Biochemist: A leucine, the first of an adjacent pair, lies near the end of a target helix otherwise rich in charged side chains. The site spans that helix, a second one and nearby loop residues, on a PIN-domain nucleic acid-binding protein from Thermoprotei.

The target sequence is: MRVVVDASVVVKWAVPEPYSQEARKLRNDHLLGRVKAVAPPCLWLEVASALREYVIRGVLPNDKALTAAELLYQTEVEIEEVDPRQVLATALKHGVTTYDAAYVYLAEKHNTLLYTADEKLLKHPKARHIKDY

The starting nanobody, numbered sequentially rather than by an antibody scheme, is: QVQLQESGGGLVQAGGSLRLSCTYSGQLNGFALIGWFRQAPGKERETVATILYYIDDPQYADAVKGRFTISRDNAKDTVYLEMNSLKPEDTAVYYCASTNGRSRYNGVSNWGQGTQVTVSS

Folding the sequences together gives this model.
Amino acid sequence: MRVVVDASVVVKWAVPEPYSQEARKLRNDHLLGRVKAVAPPCLWLEVASALREYVIRGVLPNDKALTAAELLYQTEVEIEEVDPRQVLATALKHGVTTYDAAYVYLAEKHNTLLYTADEKLLKHPKARHIKDY
Amino acid sequence: QVQLQESGGGLVQAGGSLRLSCTYSGQLNGFALIGWFRQAPGKERETVATILYYIDDPQYADAVKGRFTISRDNAKDTVYLEMNSLKPEDTAVYYCASTNGRSRYNGVSNWGQGTQVTVSS
């Protein structure tokens, strides 16, 4: 079974903090091959950006953020290339940014769910809060 | 290639305790999981407890939470399962297993031979 994940979920896989046990359950299901975590190519820059925000806010030291990024690449979330024309169509249909639309597009394409901790994405019918995993 | 060997199974009365050990050889790479799985007669193999090689983040099946504890000693290349308050439904062959932590959706890539745990009523 495919599920789409965004950076808000993936960062919780490596950062040792009081995040939802549900994100860790999805991580283990992915590592065990029970689900196939899928994302567009922008995932890894968004993960890096989220880790940078943790450093700026004093949540993580620099070296821990760099280590987390390296480990998260090694989980090998399936990066699926997206047609920018289809992503634009999705963005216009749903009134979202093209970056958000890339995730939404993949969830629609695979007829599956997008798991996120980003409240703004929860308005989409395919989106679920990671807490409900 | 990772090789896994379980020990510590046996027969125990309900309410009793056992400690399983799993010694592994070879290198775990990437973001590997290692842990315990079980298969009761006529049932599919299920996850019992897992822990990450790099992070002390144990995860448990609902059926064993509060009763079982997974731990690891990476200096000895060993993973333990402390099983307390055992019930007859815990009767199964227990397997130690790992992912390789490198390939997408590679799942469990290494299995031990299994050790029988039998809990009598």
């Amino acid at each position: 079974m495919r599920v789409v994940v965004d950076a808000s979920v993936v960062v919780k896989w490596a950062v040792p903090e009081p995040y939802s046990q549900e994100a860790r359950k999805l991580r283990n299901d992915h590592l065990l091959g029970r689900v196939k975590a899928v994302a567009p190519p922008c995932l890894w820059l968004e993960v890096a950006s989220a880790l940078r925000e943790y450093v700026i806010r004093g949540v993580l030291p620099n070296d821990k953020a760099l280590t987390a990024a390296e480990l998260l690449y090694q989980t090998e979330v399936e990066i699926e290339e997206v047609d920018p024309r289809q992503v634009l169509a999705t963005a216009l249909k749903h009134g979202v940014t093209t970056y958000d639309a890339a995730y939404v597009y993949l969830a629609e394409k695979h007829n599956t769910l997008l798991y996120t901790a980003d409240e703004k994405l929860l308005k989409h019918p395919k989106a679920r809060h990671i807490k409900d995993y | 290639q990772v090789q896994l060997q379980e020990s510590g199974g046996g027969l125990v009365q309900a309410g009793g305790s056992l400690r399983l050990s799993c010694t592994y050889s070879g290198q775990l790479n990437g973001f590997a999981l290692i842990g315990w799985f079980r298969q009761a007669p006529g049932k599919e193999r299920e996850t019992v407890a897992t822990i990450l090689y790099y992070i002390d983040d144990p995860q448990y099946a609902d059926a064993v939470k509060g009763r079982f504890t997974i731990s690891r000693d990476n200096a000895k290349d060993t993973v333990y399962l402390e099983m307390n308050s055992l019930k007859p439904e815990d009767t199964a062959v227990y397997y130690c297993a790992s992912t390789n932590g490198r390939s997408r959706y590679n799942g469990v890539s290494n299995w031990g031979q299994g050790t029988q745990v039998t809990v009598s009523s």

Structural biologist: All the structures and binding effects here come from prediction, not from experiment. The starting nanobody has no dependable placement on the target.

Biochemist: What does G30R/L52F/P58I/N106P do?

Structural biologist: It is expected to enhance affinity and becomes the reference. A defined complex appears. In CDR1, Arg30 forms a salt bridge with target Glu70. In CDR2, Phe52 lies against target Arg27, Leu31 and Leu71, while Ile58 makes no lasting contact. In CDR3, Pro106 rests on target Gly33. Charge pairing and an aromatic ring over leucines could both help, but the mutations share the credit.

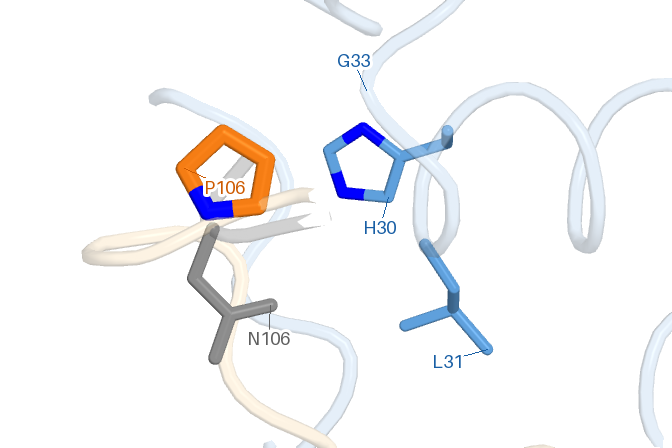
N106P beside target His30, Leu31 and Gly33, with the old side chain gray, the new one orange and target residues blue. Only one of the repeated predictions is pictured each time, with dashes for its possible hydrogen bonds; some don't hold up in repeat predictions, and the text doesn't count them.

Biochemist: How about R30G/S103V?

Structural biologist: This variant is less likely to bind, by the model, and its placement becomes uncertain. Glycine cannot keep the salt bridge to target Glu70. Ser103 in CDR3 hydrogen-bonds with target Glu76, and valine has no hydroxyl to offer. Either loss could matter.

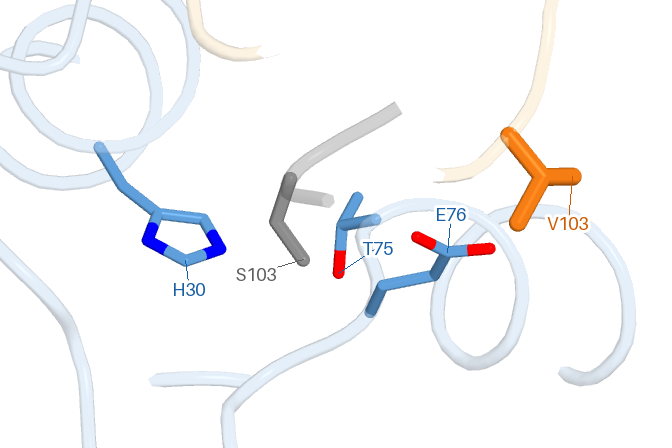
S103V, laid onto the reference pose, near target His30, Thr75 and Glu76.

Biochemist: And R30K/F31Q/R102H/G107M?

Structural biologist: Affinity is expected to fall sharply, and no reliable complex emerges. Lysine keeps the charge at 30 with less reach. Glutamine makes position 31 polar where phenylalanine touches target Leu71 and Gln74. In CDR3, histidine poorly replaces the Arg102 salt bridge to target Glu76, and methionine adds bulk where the Gly107 backbone bonds to target Leu31 and Leu32.

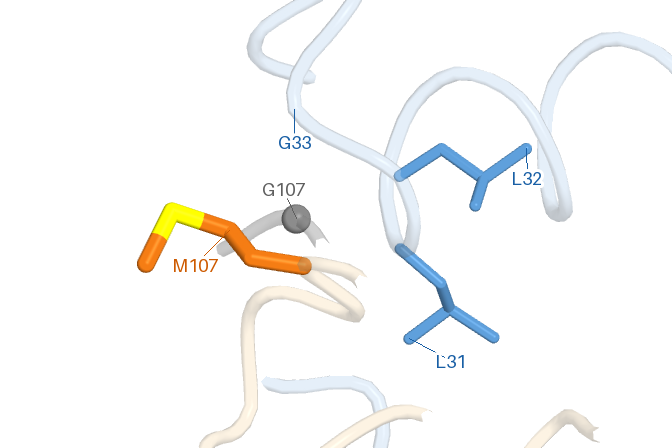
G107M, laid onto the reference pose, near target Leu31, Leu32 and Gly33.

Biochemist: What happens with L33I/R104K?

Structural biologist: The model makes binding much less likely and cannot settle on a pose. Leu33 in CDR1 nestles against target Asn28, Leu31 and Leu32, where isoleucine's different branching may fit less well. Arg104 bonds to target Glu76 through its backbone, which lysine could also do. The contacts don't readily explain so large an effect.

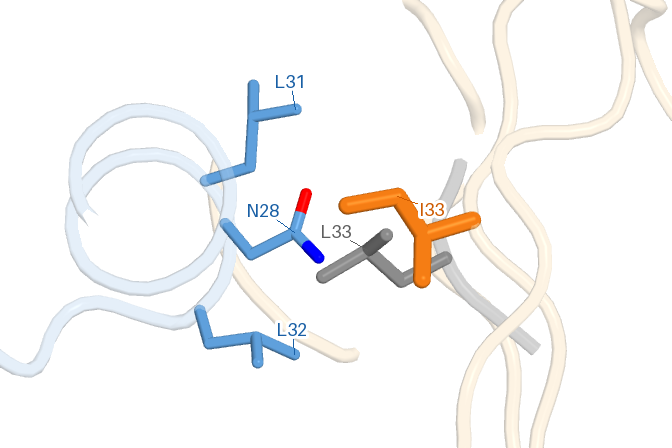
L33I beside target Asn28, Leu31 and Leu32.

Biochemist: What about F31I/I55K/S103H/P106Y?

Structural biologist: It is expected to reduce affinity, with no trustworthy pose. Isoleucine keeps position 31 nonpolar. Ile55 in CDR2 only grazes the target around Trp13, Ala14, Arg24 and Arg27, and lysine there might be repelled by the arginines. Histidine and tyrosine put larger rings where Ser103 and Pro106 meet target Glu76 and Gly33.

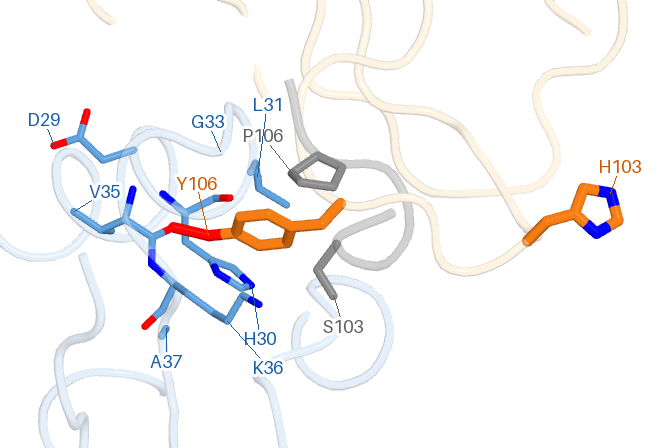
P106Y and S103H, with target residues including His30, Leu31, Gly33 and Lys36.

Biochemist: How does F52L/D57T/R102G/S103N fare?

Structural biologist: It is far less likely to bind, by the model, and lacks a clear placement. Leucine removes the ring at 52. Threonine cancels the salt bridges from Asp57, in CDR2, to target Arg24 and Arg27. Arg102 and Ser103, which both hold target Glu76, go too. These changes strike across the interface, so none can be singled out.

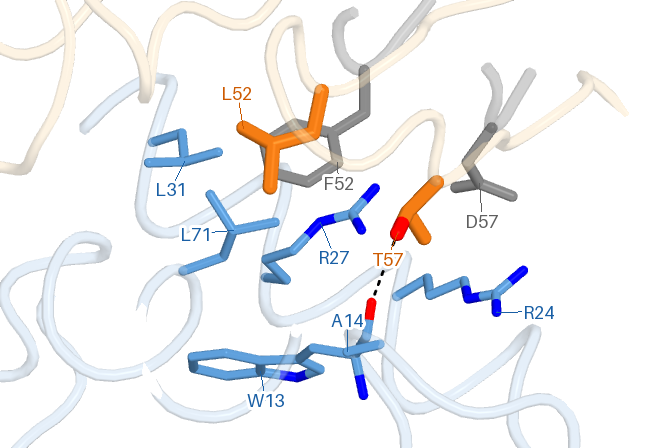
D57T and F52L near target Arg24, Arg27, Leu31 and Leu71.

Biochemist: What does the model make of F31V/Y54F?

Structural biologist: The pair is expected to enhance affinity greatly, and this is now the reference. Val31 touches target Leu71 and Gln74, as phenylalanine does. Phe54 in CDR2 keeps tyrosine's contacts with target Thr67 and Leu71, while Arg102 loses a hydrogen bond to target Gln74. The contacts alone don't explain the gain. Perhaps a smaller side chain and a ring without a hydroxyl sit more comfortably around that leucine.

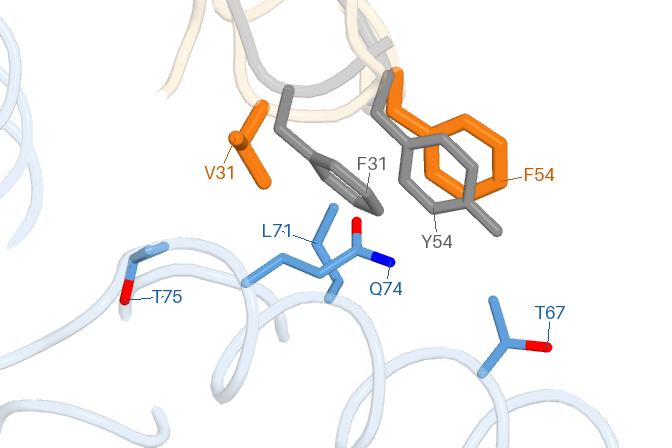
F31V and Y54F against target Thr67, Leu71, Gln74 and Thr75.

Biochemist: And D57Y/R104N?

Structural biologist: Binding becomes much less likely in the prediction, and the pose is undefined. Arg104 now only brushes target Glu76, whereas Asp57 pairs with target Arg24 and Arg27. Exchanging that carboxylate for a bulky neutral ring is the more plausible cause, though it isn't isolated.

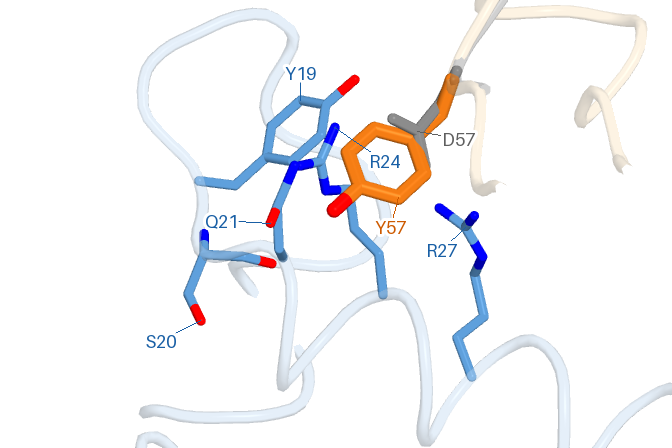
D57Y, laid onto the reference pose, near target Gln21, Arg24 and Arg27.

Biochemist: What comes of N29S/L33I/F54Y/G107P?

Structural biologist: A large reduction in affinity is expected, and the nanobody shifts. Ser29 loses asparagine's faint touch on target Gln74, Ile33 retains only target Leu31, and Tyr54 still meets target Thr67 and Leu71. Pro107, lacking an amide hydrogen, leans on target His30 and Leu31, and the backbone bond to Leu31 passes to binder Val108. Phe52 and Tyr105 gain contacts with target Thr75 and Lys36, but Arg30 loses its salt bridge and Val31 lifts off.

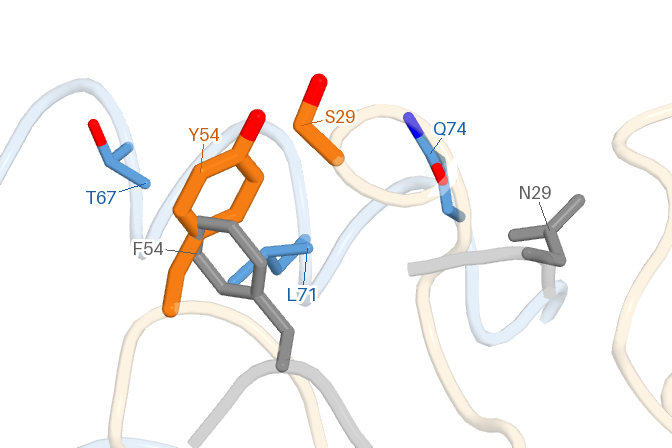
F54Y and N29S near target Thr67, Leu71 and Gln74.

Biochemist: How about L33K/P106F?

Structural biologist: By the model, it is far less likely to bind, and no pose is convincing. Lysine brings a charge to where Leu33 covers target Leu31 and Leu32, which is probably costly. Phenylalanine replaces the compact proline against target Gly33 and may also alter the shape of CDR3.

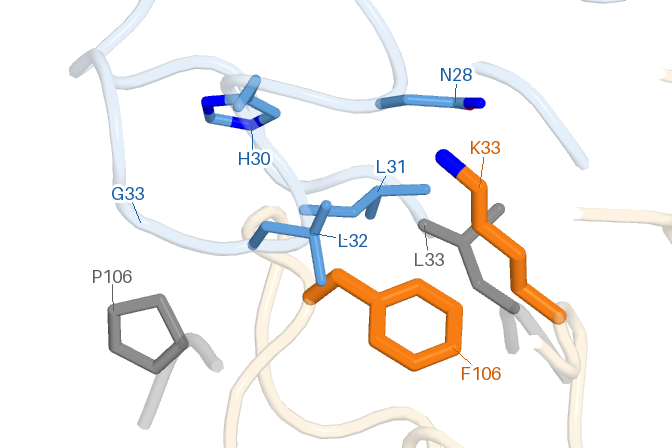
L33K and P106F, laid onto the reference pose, near target Asn28, Leu31, Leu32 and Gly33.

Biochemist: What about R30K/L33G/T50V/D57N?

Structural biologist: This is expected to reduce affinity severely, leaving the placement unresolved. Lysine shortens the partner for target Glu70, and glycine strips the side chain from position 33. Valine cannot make the hydrogen bond from Thr50, in CDR2, to target Asn28. Asparagine resembles Asp57 in shape but has no charge for the target arginines.

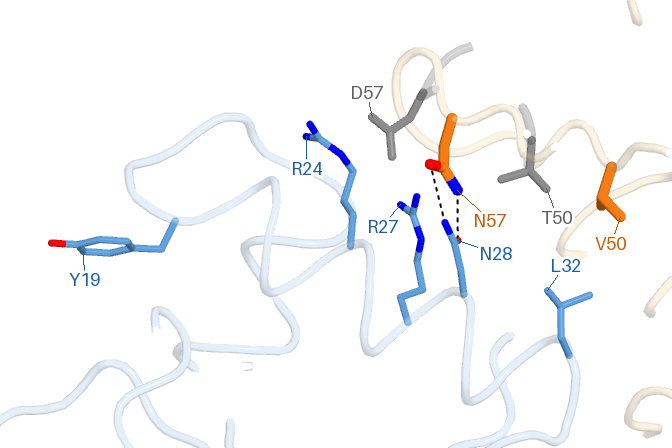
D57N and T50V near target Arg24, Arg27, Asn28 and Leu32.

Biochemist: And L33N/D57Y?

Structural biologist: Predicted binding is much less likely, with no dependable complex. Asparagine is close to leucine in size, but offers a polar amide to the target's leucine pair. Tyrosine again forfeits the salt bridges to target Arg24 and Arg27.

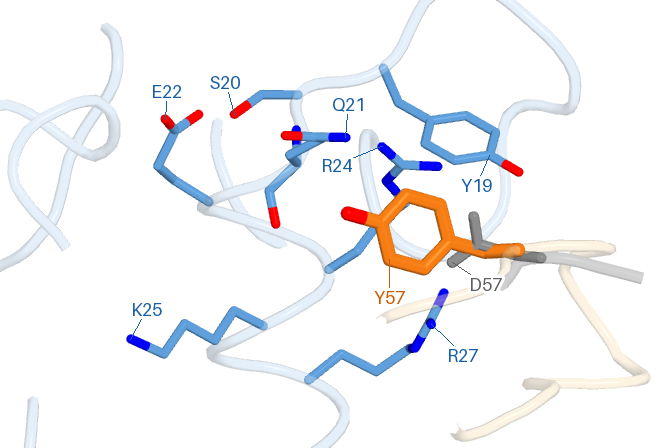
D57Y, laid onto the reference pose, near target Arg24, Lys25 and Arg27.

Biochemist: What does F52W/G107N do?

Structural biologist: Affinity is expected to drop steeply, although a pose survives. Trp52 keeps target Arg27 and Leu31 but trades Leu71 for Thr75. Asn107 loses glycine's backbone bond to target Leu31 and merely skims the leucine pair, while Ser103 lets go of target Glu76. Added bulk at either position may be pushing CDR3 out of place.

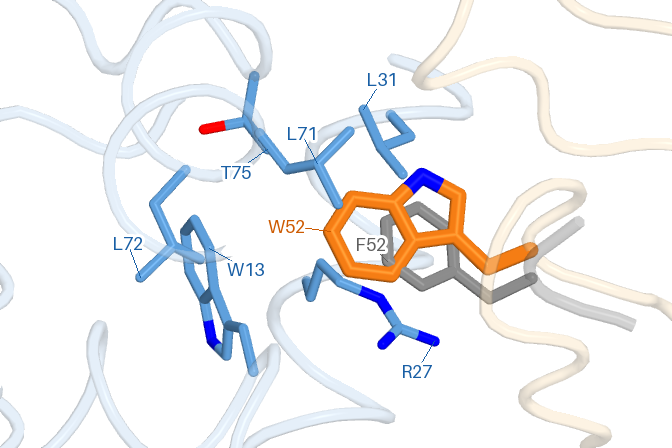
F52W among target Arg27, Leu31, Leu71 and Thr75.

Biochemist: What about L33G alone?

Structural biologist: That variant is far less likely to bind, by the model, and has no reliable pose. Here the effect belongs to a single mutation. Glycine cannot cover target Asn28, Leu31 and Leu32, and may loosen the binder's backbone too. I infer that the leucine is an anchor.

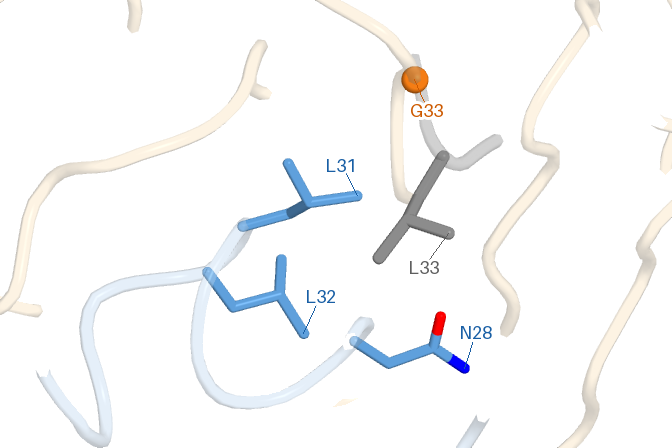
L33G beside target Asn28, Leu31 and Leu32.

Biochemist: And I55D?

Structural biologist: It is expected to enhance affinity, so it is carried forward as the reference. Isoleucine rests on target Ala14, whereas aspartate gives that up and lightly touches target Arg24. No salt bridge appears, so the contacts explain little. A negative charge may simply suit this basic neighborhood.

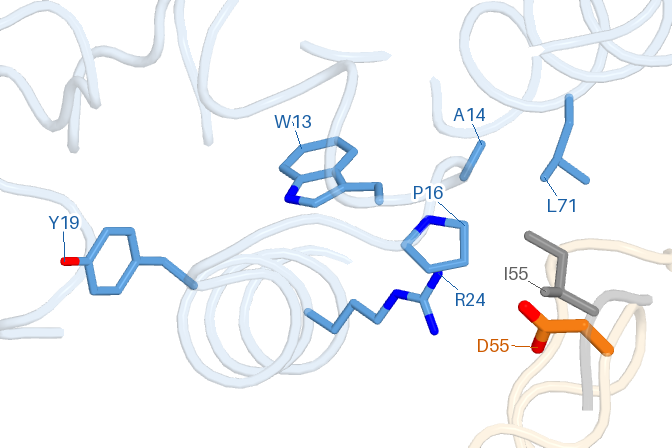
I55D near target Trp13, Ala14 and Arg24.

Biochemist: How does L33I/G101M/R102N/S103N turn out?

Structural biologist: The model rates it less likely to bind. Ile33 keeps leucine's partners this time. Met101 in CDR3 lies against target Leu71, Gln74 and Thr75, a region glycine hardly reaches. Asn102 swaps the salt bridge with target Glu76 for a backbone bond to target Gln74, and Asn103 loses serine's hydrogen bonds to Glu76. Binder Ala32 and Gln59 gain contacts, but Arg30 releases target Glu70 and Gln74, and Val31 leaves target Leu71. The new packing apparently cannot make up for loosening both glutamates.

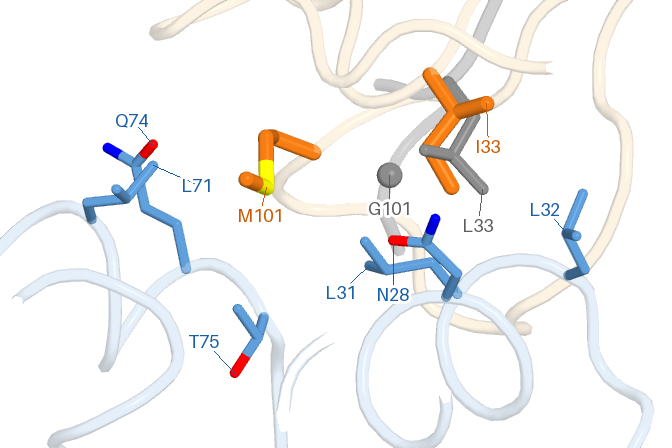
L33I and G101M near target Leu31, Leu32, Leu71, Gln74 and Thr75.

Biochemist: What about F52I/G107K?

Structural biologist: It is expected to reduce affinity greatly, and the placement is uncertain. Isoleucine lacks the broad face Phe52 presents to target Arg27, Leu31 and Leu71. Lysine adds a long, charged side chain where the Gly107 backbone approaches target Leu31. Either could be responsible.

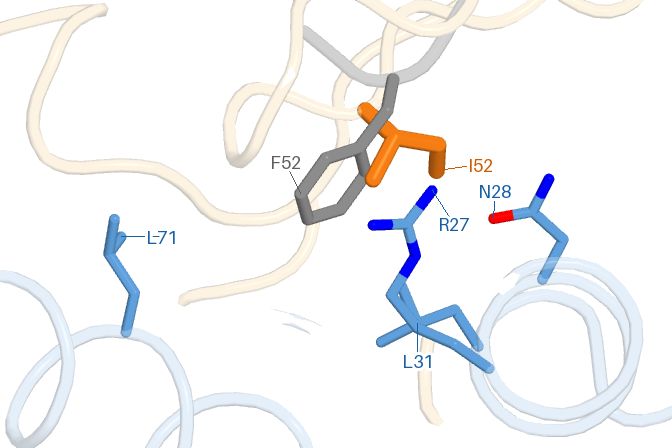
F52I near target Arg27, Asn28, Leu31 and Leu71.

Biochemist: Which design is best overall?

Structural biologist: The one carrying G30R/F31V/L52F/Y54F/I55D/P58I/N106P. By the model, it is far more likely to bind than the start, and its interface is confidently predicted.

Its sequence is: QVQLQESGGGLVQAGGSLRLSCTYSGQLNRVALIGWFRQAPGKERETVATIFYFDDDIQYADAVKGRFTISRDNAKDTVYLEMNSLKPEDTAVYYCASTNGRSRYPGVSNWGQGTQVTVSS

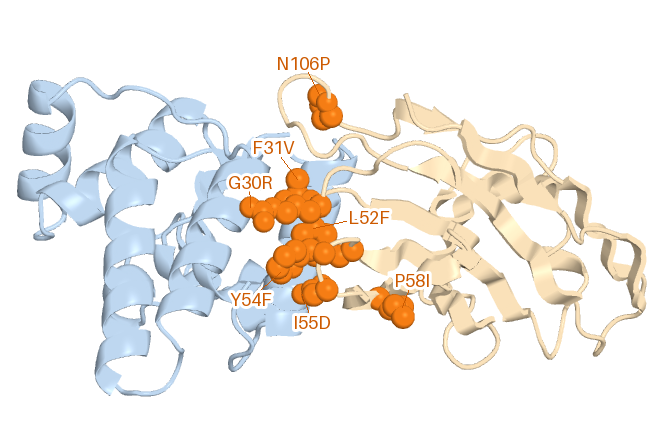
The whole final complex, with the target pale blue, the binder pale orange and side chains that differ from the start as orange spheres.

Biochemist: So what does this target want from a binder?

Structural biologist: The predictions favor a nonpolar center with matched charges around it. Binder Leu33, Phe52, Val31 and Phe54 cover the patch formed by target Leu31, Leu32 and Leu71, helped by framework Phe37. On the basic side, binder Asp57 pairs with target Arg24 and Arg27, with Asp55 nearby. On the acidic side, binder Arg30 meets target Glu70, while Arg102 and the small, polar Ser103 hold target Glu76. Compact Pro106 and Gly107 let CDR3 lie close to target Gly33 and Leu31. Binder Gln59 and framework Thr47 add hydrogen bonds to target Asn28 and Arg34.

The predictions argue against glycine or polar residues at binder position 33, neutralizing Asp57, replacing Phe52 or either interface arginine, and enlarging positions 103, 106 or 107. Only L33G and I55D are assessed singly, so the other preferences are inferred from combined mutations and modelled contacts.